# Shaping a nanobody against a glutaredoxin domain

Our target is a glutaredoxin domain-containing protein from Ardenticatenales.

Here is its sequence: MNLFQRKRQRPFIYPTERRDIELVMYARTFGCWDQARAEAWLREHSIPYRVVDISREPGAAERLLHWVGYLSVPTFIIARPGEDEPIAPPEPLNGRRPRGLHRGTLITEPSNEQLLAFLLDHKLVAIADNELAV

And here is the starting nanobody, numbered straight along the chain: QVQLVESGGGLVQAGGSLRLSCAASGSISSFYEIGWYRQAPGKQRELVAVILDNGNTVYADSVEGRSTISSDNAKNTVYLQLSSLKPEDTAVYYCNALRPSPLNPYQEEEYWGQGTQVTVSS

In silico complex, binder last:
């Protein structure tokens, strides 16, 4: 490795093989910027996720309203495979704004950096440098 | 640019009913969410009822069974019928609508009305 090539090496984000939990995205059929940005980032890194469309799935909008107080998308939860509810109740808001707040099993409208931290915490992704990924 | 104008608020006795109207200056069919929020003094603004782009209606628990949201697309107007009113329903009621920006469909345009006061007396 030479000094000039180090500037081109970036952390490599990849999905783990964890299968006892699932990333579920509560979403709208008609995507907003936050939703489109998060989906593009997830696909760029080959991170699996399942979509629950709040306009199509029975009860989905009501569940989202209960957890968040708003119909804010995207909202990500950590669920058992095939389930549309979090594996544990999200931490209460306690007057805090929901946007970007890590609530244990739920995060609403995260930035890509906040989504990464959320996924790392649940071991759904890992980070390695390019030397380790080869 | 869309403007939202609420009407129908006022003073009403407990157990009574009100119908709120939200008139839009443009087509309401362009919104993927339109409906009502309220804010009582000293409290956070909360969702009351909305119509989603598939026509489904969503109600907060506090008004479910006592409220009906509907639309008249020809008049570009959304209605909220409130019945069995309680003093805790006293708030400023705001119309809210969301749609994609015509200039950038990944950007969301959010519109709020100025609000209409509902006061429920004992």
């Amino acid at each position: 490795m030479n000094l000039f090539q180090r500037k081109r090496q970036r952390p490599f984000i990849y999905p783990t093989e964890r299968r006892d939990i699932e990333l579920v995205m509560y979403a709208r059929t008609f995507g907003c910027w936050d939703q489109a940005r998060a989906e593009a980032w997830l696909r760029e890194h080959s991170i699996p996720y399942r979509v629950v469309d709040i306009s199509r799935e029975p009860g989905a909008a009501e569940r989202l309203l209960h957890w968040v107080g708003y119909l804010s998308v995207p909202t990500f939860i950590i669920a058992r495979p095939g389930e549309d509810e979090p594996i544990a109740p999200p931490e209460p808001l306690n007057g805090r704004r929901p946007r970007g707040l890590h609530r244990g099993t739920l995060i609403t409208e995260p930035s890509n950096e906040q989504l990464l931290a959320f996924l790392l915490d649940h071991k759904l992704v890992a980070i390695a440098d390019n030397e380790l990924a080869v | 640019q869309v403007q939202l104008v609420e009407s129908g608020g006022g003073l009403v006795q407990a157990g009574g009913s009100l119908r709120l109207s939200c008139a839009a200056s443009g087509s309401i069919s362009s919104f993927y969410e339109i409906g009502w929020y309220r804010q009582a003094p000293g409290k956070q603004r909360e969702l009351v009822a909305v119509i989603l782009d598939n026509g489904n209606t969503v109600y907060a628990d506090s008004v479910e069974g006592r409220s009906t949201i509907s639309s008249d697309n020809a008049k570009n107007t959304v209605y909220l019928q409130l019945s069995s009113l309680k003093p805790e329903d006293t708030a400023v009621y705001y119309c809210n609508a969301l749609r994609p920006s015509p200039l950038n469909p990944y950007q969301e345009e959010e519109y709020w009305g100025q609000g209409t006061q509902v006061t429920v007396s004992s």

Every structure here comes from a model, and every effect on binding is computed from those structures rather than measured.

## CDR3 and its companion loops

We begin with two mutations in the binder's CDR3, P100L and Y106N. P100 has no steady partner, while Y106 lies against target W33 and A36 and shares a backbone hydrogen bond with that tryptophan. Relative to the starting sequence, this variant is predicted to bind worse.

L100 finds target F30, but N106 only grazes target G31, C32 and W33. The new contact may not repay the lost ones, though we cannot separate the two mutations. The start remains our parent sequence, which changes only when a variant beats it.

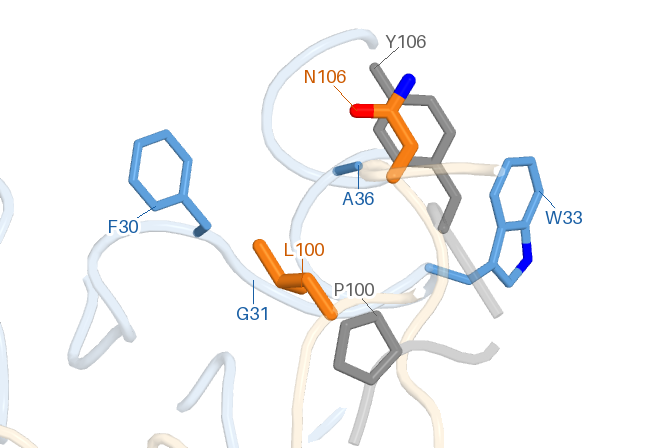
Y106N and P100L are shown beside target F30, G31, W33 and A36, with old side chains gray, new ones orange and target residues blue. In every panel, a dashed line is a polar contact in that particular model; the text goes by what most predictions agree on, which may be fewer bonds.

Next come D53S, P102G and Q107Y. D53 hydrogen-bonds to target S55, P102 makes no lasting contact, and Q107 brushes target W33. Carrying these mutations, the nanobody is expected to be a weaker binder than the parent sequence. It settles into no reliable pose, so we can only guess that the shorter serine misses the bond the aspartate makes.

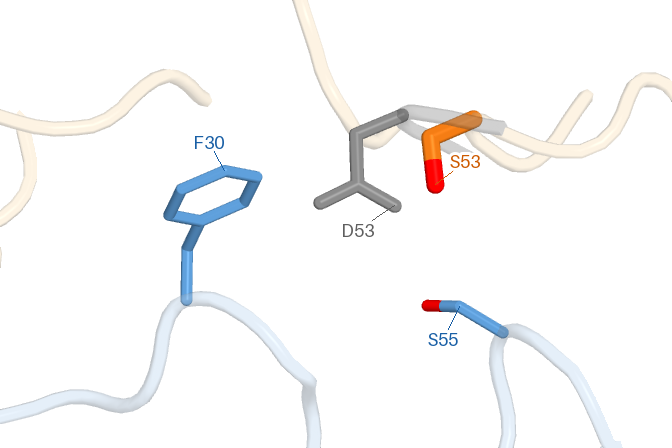
D53S is shown with target F30 and S55.

Now take E33R with Y106S. E33, in CDR1, forms a salt bridge with target R28, and Y106 rests on target W33 and A36. Following these mutations, predicted binding is sharply reduced. The binder's placement becomes uncertain, but general chemistry offers a suspect: an arginine facing target R28 would turn attraction into repulsion.

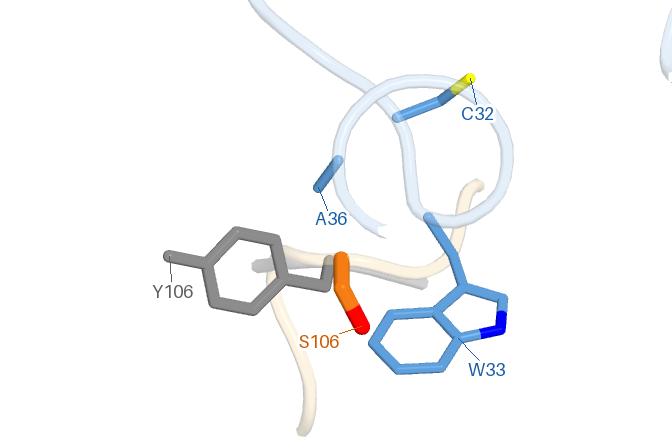
Y106S, laid onto the parent's pose, is shown with target C32, W33 and A36.

What about L52S and E108Y? L52, in CDR2, sits loosely among target R28, I54, S55, A61 and L71, and E108 just reaches target C32. After these mutations, the modelled affinity is far lower. There is no dependable structure to inspect, though a small polar serine plausibly leaves a partly hydrophobic patch uncovered.

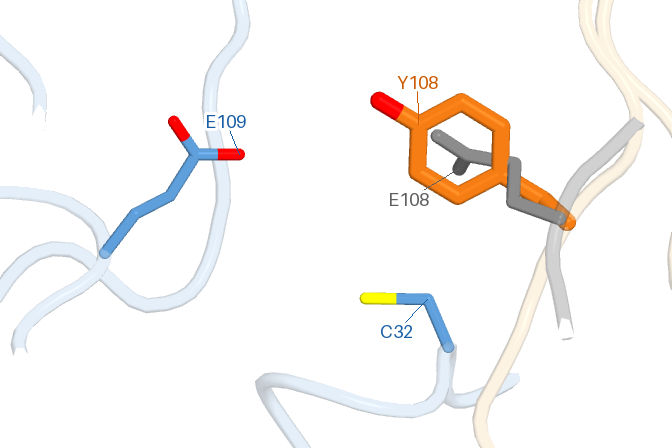
E108Y, laid onto the parent's pose, appears with target C32 and E109.

## CDR2 and the surface around target S55

Our next variant combines N56K and P105N. Both original residues make only glancing contact, N56 with target S55 and P105 with target G31. If these mutations are introduced, the predicted verdict is a large improvement.

K56 now lies against target S55 and forms a salt bridge with target E62, and binder L52 also settles onto that serine. N105 still only skims target G31. The lysine, long enough to carry a positive charge to an acidic helix residue, is the likelier cause, although it is not tested alone. Both mutations enter the parent sequence.

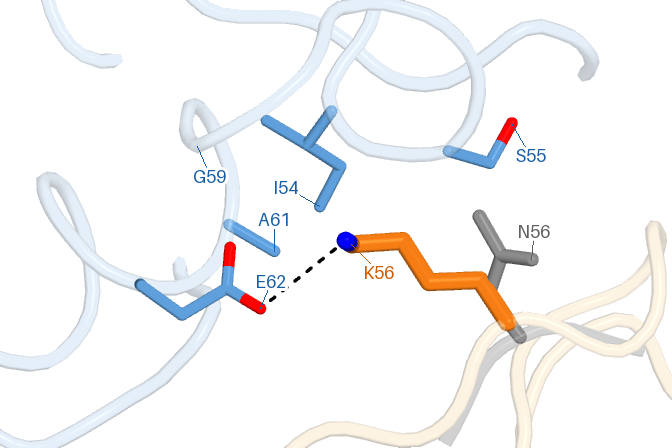
N56K is shown among target I54, S55, G59, A61 and E62.

On that background we have L52F, P102G and Y106G. L52 leans on target S55, P102 still has no steady partner, and Y106 holds its contacts with target W33 and A36. This trio is expected to raise affinity for the target.

F52 spreads across target I54, S55 and A61, while G102 makes no steady contact and G106 only faint ones. Elsewhere, binder Y32 hydrogen-bonds to the backbone of target F30, binder V50 meets target L71, and binder L98 meets target R28. Binder Y37 and N54 lose their packing against target Y70 and S55, respectively. The broad ring probably covers its patch better than leucine, and the glycines may let CDR3 rearrange. Notice that the tyrosine at 106 is dispensable in this combination. We carry all three mutations forward.

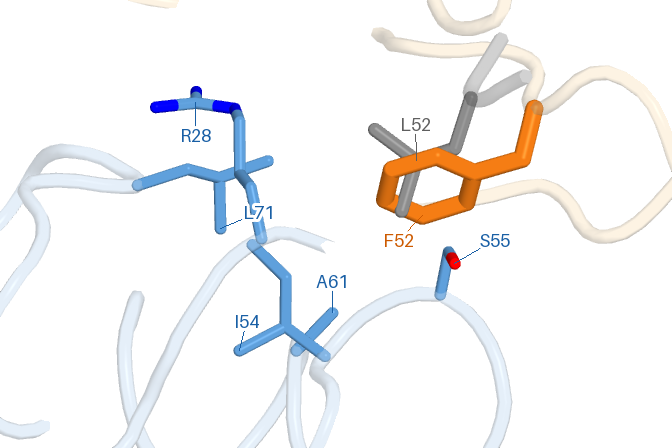
L52F is shown with target R28, I54, S55, A61 and L71.

Now consider E33R with F52Y. E33 pairs with target R28, and F52 covers target I54, S55 and A61. Relative to the parent sequence, this variant is predicted to bind far worse. No trustworthy pose emerges. The charge reversal is again a suspect, and the tyrosine's hydroxyl may also be hard to accommodate.

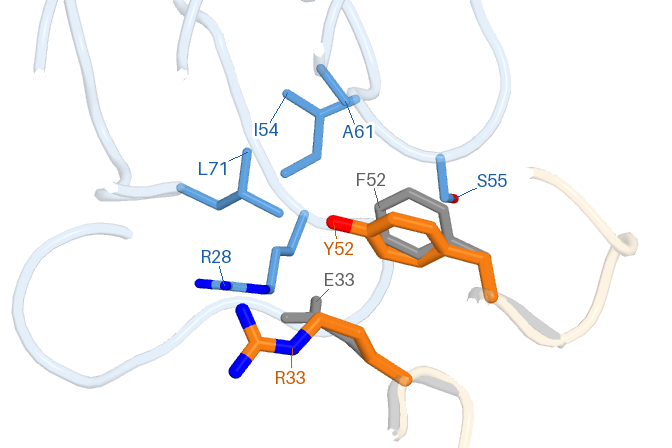
F52Y and E33R, laid onto the parent's pose, face target R28, I54, S55, A61 and L71.

Then we have F52S, V58I and G106L. F52 occupies the same patch, V58 rests against target A61 and E62, and G106 hovers by target G31 to W33 and A36. Carrying these mutations, the nanobody is modelled as a much weaker binder than the parent sequence. Its position on the target is unresolved. Serine at 52 has now accompanied two large drops, which suggests a need for hydrophobic bulk, though the other mutations may contribute.

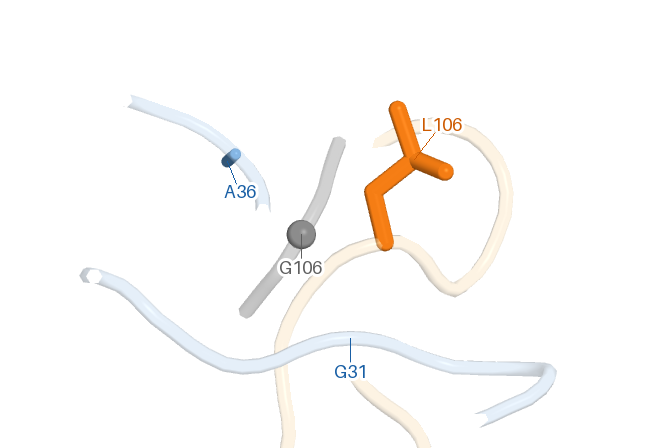
G106L, laid onto the parent's pose, is shown near target G31 and A36.

Staying in CDR2, we come to V50Y and T57N. V50 sits against target L71, and T57 lightly touches target E62. Following these mutations, computed binding is greatly reduced. We get no convincing pose, but tyrosine may simply be too large for the space where valine meets the target's leucine.

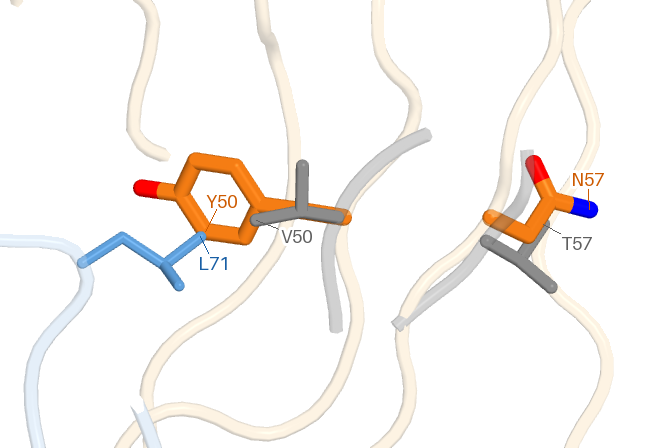
V50Y and T57N are shown with target L71.

## CDR1, CDR2 and their polar contacts

Here the mutations are Y32W and N54L. Y32 lies against target R28 and F30 and hydrogen-bonds to the latter's backbone, while N54 bonds to the backbone of target S55. After these mutations, the predicted affinity is much lower.

W32 keeps the packing, L54 merely grazes target R56, and both hydrogen bonds disappear. The losses spread: binder R45 gives up its backbone bond with target Y70, binder D53 its salt bridge with target R56, and binder L98 its contact with target R28. Extra hydrophobic surface seems a poor substitute for well-placed polar groups here.

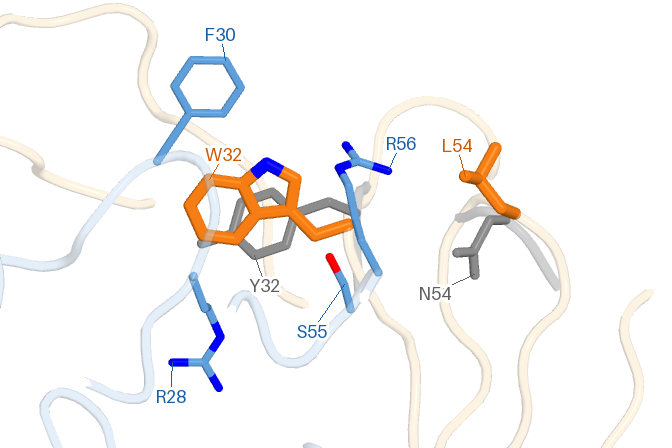
Y32W and N54L appear beside target R28, F30, S55 and R56.

Next is K56D with G106T. In the parent sequence, K56 bonds to the backbones of target I54 and E57 and pairs with target E62, while G106 makes only light contact. If these mutations are introduced, the expected verdict is severe impairment. The model cannot place this binder with confidence. Aspartate cannot donate the lysine's hydrogen bonds, and target E62 would likely repel it.

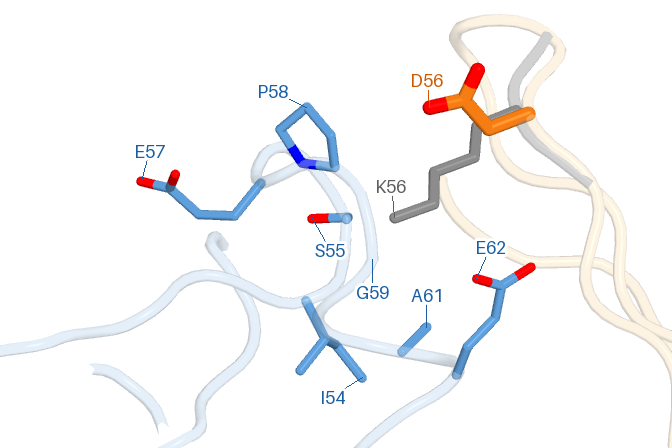
K56D is shown with target residues including I54, S55, E57 and E62.

Now take E33Y and G106P. E33 has its salt bridge to target R28, and G106 skims target G31 to W33 and A36. These mutations are expected to lower affinity substantially.

Binder Y33 scarcely reaches target R28, while P106 comes to rest on target C32. Binder Y32 trades its bond to target F30 for contacts with target T29 and S55. These gains apparently fail to make up for the missing salt bridge, although proline may also constrain CDR3.

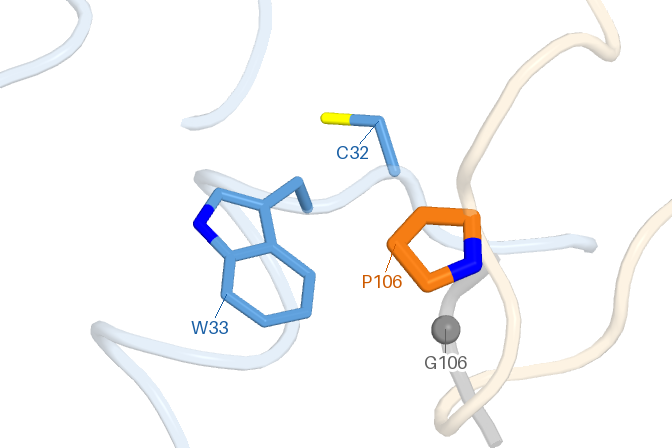
G106P is shown by target C32 and W33, with the parent laid onto the variant's pose.

What happens with Y32D and V50I? Y32 contacts target R28 and F30, and V50 contacts target L71. Relative to the parent sequence, this variant is expected to bind much worse, and no clear pose results. You might expect aspartate to suit a nearby arginine, but it lacks the ring and reach of tyrosine. The larger isoleucine could also crowd target L71.

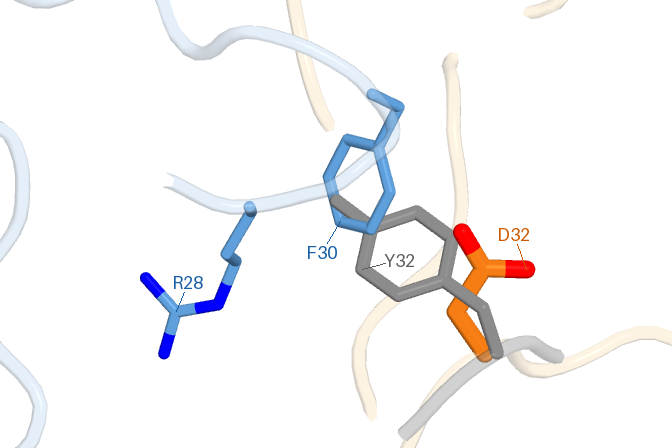
Y32D is shown with target R28 and F30.

The variant E33G, F52G and L98I alters all three loops. E33 and L98 both engage target R28, and F52 covers target I54, S55 and A61. Carrying these mutations, the nanobody is predicted to be a far weaker binder than the parent sequence. The pose is again uncertain. Removing both a charged partner and an aromatic ring is a plausible explanation, and it leaves us unable to judge the subtler L98I.

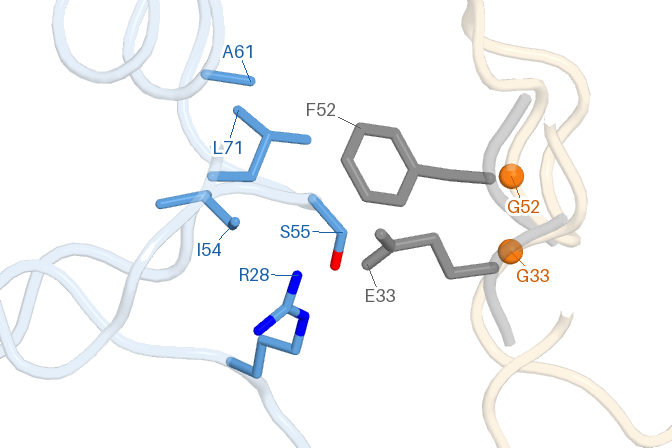
F52G and E33G, laid onto the parent's pose, appear with target R28, I54, S55, A61 and L71.

## Binder position 56 and CDR3

We turn to K56R and E108F. K56 bonds to the backbones of target I54 and E57 and bridges to target E62, and E108 now lies against target C32. Following these mutations, predicted binding is enhanced.

Binder R56 hydrogen-bonds to the backbone of target S55, without the lysine's salt bridge. F108 extends over target F30, G31 and C32. Binder Y32 again exchanges its bond to target F30 for contacts with target T29 and S55. A ring probably suits the uncharged stretch around target G31 better than glutamate does, although we cannot divide the credit. That also hints that L52S, more than E108Y, hurts the earlier pairing. Both mutations join the parent sequence.

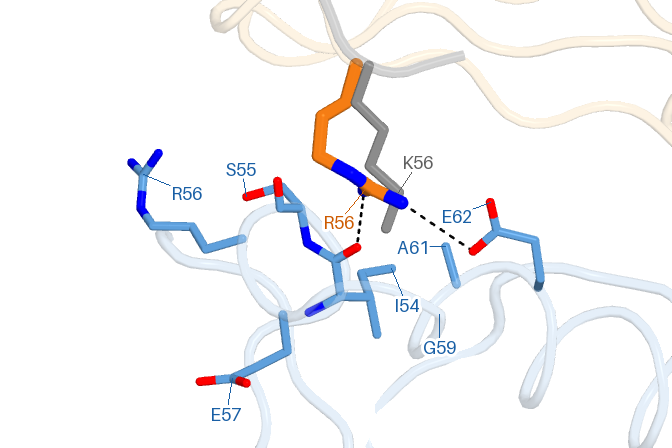
K56R is shown among target I54, S55, R56, E57, G59, A61 and E62.

Now consider F52L, R56N and G106Y, each a return to the starting residue. F52 covers target I54, S55 and A61, binder R56 bonds to target S55, and G106 now shares a backbone hydrogen bond with target G31. After these mutations, the computed affinity is far lower.

L52 touches its patch only lightly, and N56 has no steady partner. Binder Y32 loses its packing on target T29 and S55, along with its bond to that serine. Y106 regains target W33 and A36, binder D61 bonds to target H66, and binder N105 meets target F30. The losses around target S55 appear to outweigh those gains, and we keep the parent sequence.

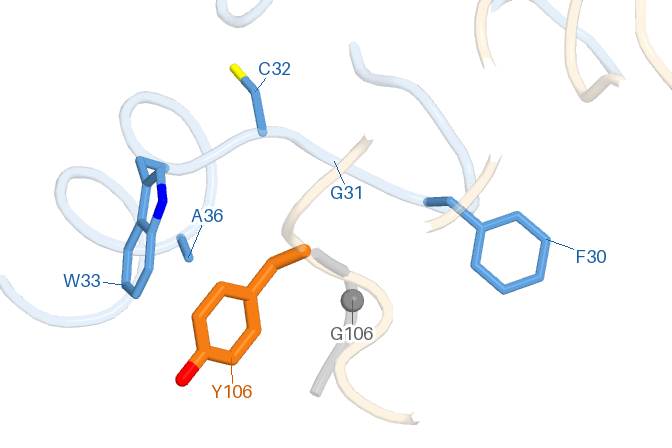
G106Y is shown with target F30, G31, C32, W33 and A36.

## The whole interface

The best design overall carries L52F, N56R, P102G, P105N, Y106G and E108F. It is predicted to bind far better than the start, and its interface is modelled with confidence.

Here is its sequence: QVQLVESGGGLVQAGGSLRLSCAASGSISSFYEIGWYRQAPGKQRELVAVIFDNGRTVYADSVEGRSTISSDNAKNTVYLQLSSLKPEDTAVYYCNALRPSGLNNGQFEEYWGQGTQVTVSS

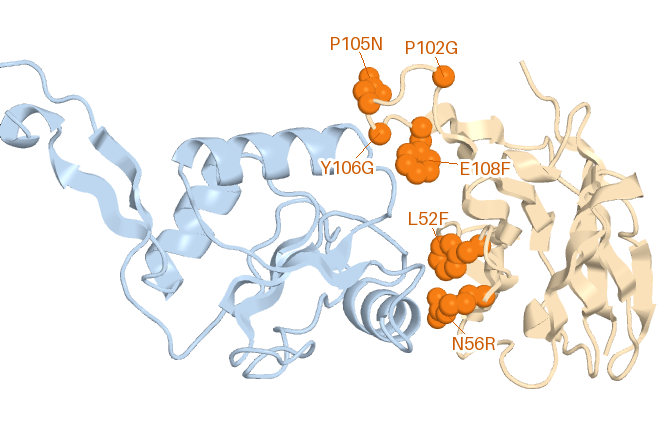
The final complex shows the target in pale blue and the binder in pale orange, with side chains that differ from the start as orange spheres.

So what does this target want? The mutations always come in groups, so preferences at single positions are inferences. Around target R28 to C32, the predictions favor an acidic binder E33 to pair with the arginine, and binder Y32 for both packing and hydrogen bonds. They also favor nonpolar cover from binder L98, P100 and F108, with glycine at 106 bonding through its backbone.

Around target I54 to E62, they favor phenylalanine at binder position 52, a hydrogen-bonding asparagine at 54, and a long, positive side chain at 56. A compact binder V50 meets target L71, and binder V58 rests on target A61 and E62. The binder's framework residues Y37, R45 and L47, never varied here, complete the interface at target L65, Y70 and L71.

The predictions argue against replacing the binder's glutamate at 33, shrinking 52, enlarging 50, making 56 acidic, or giving up the hydrogen bonds at 32 and 54.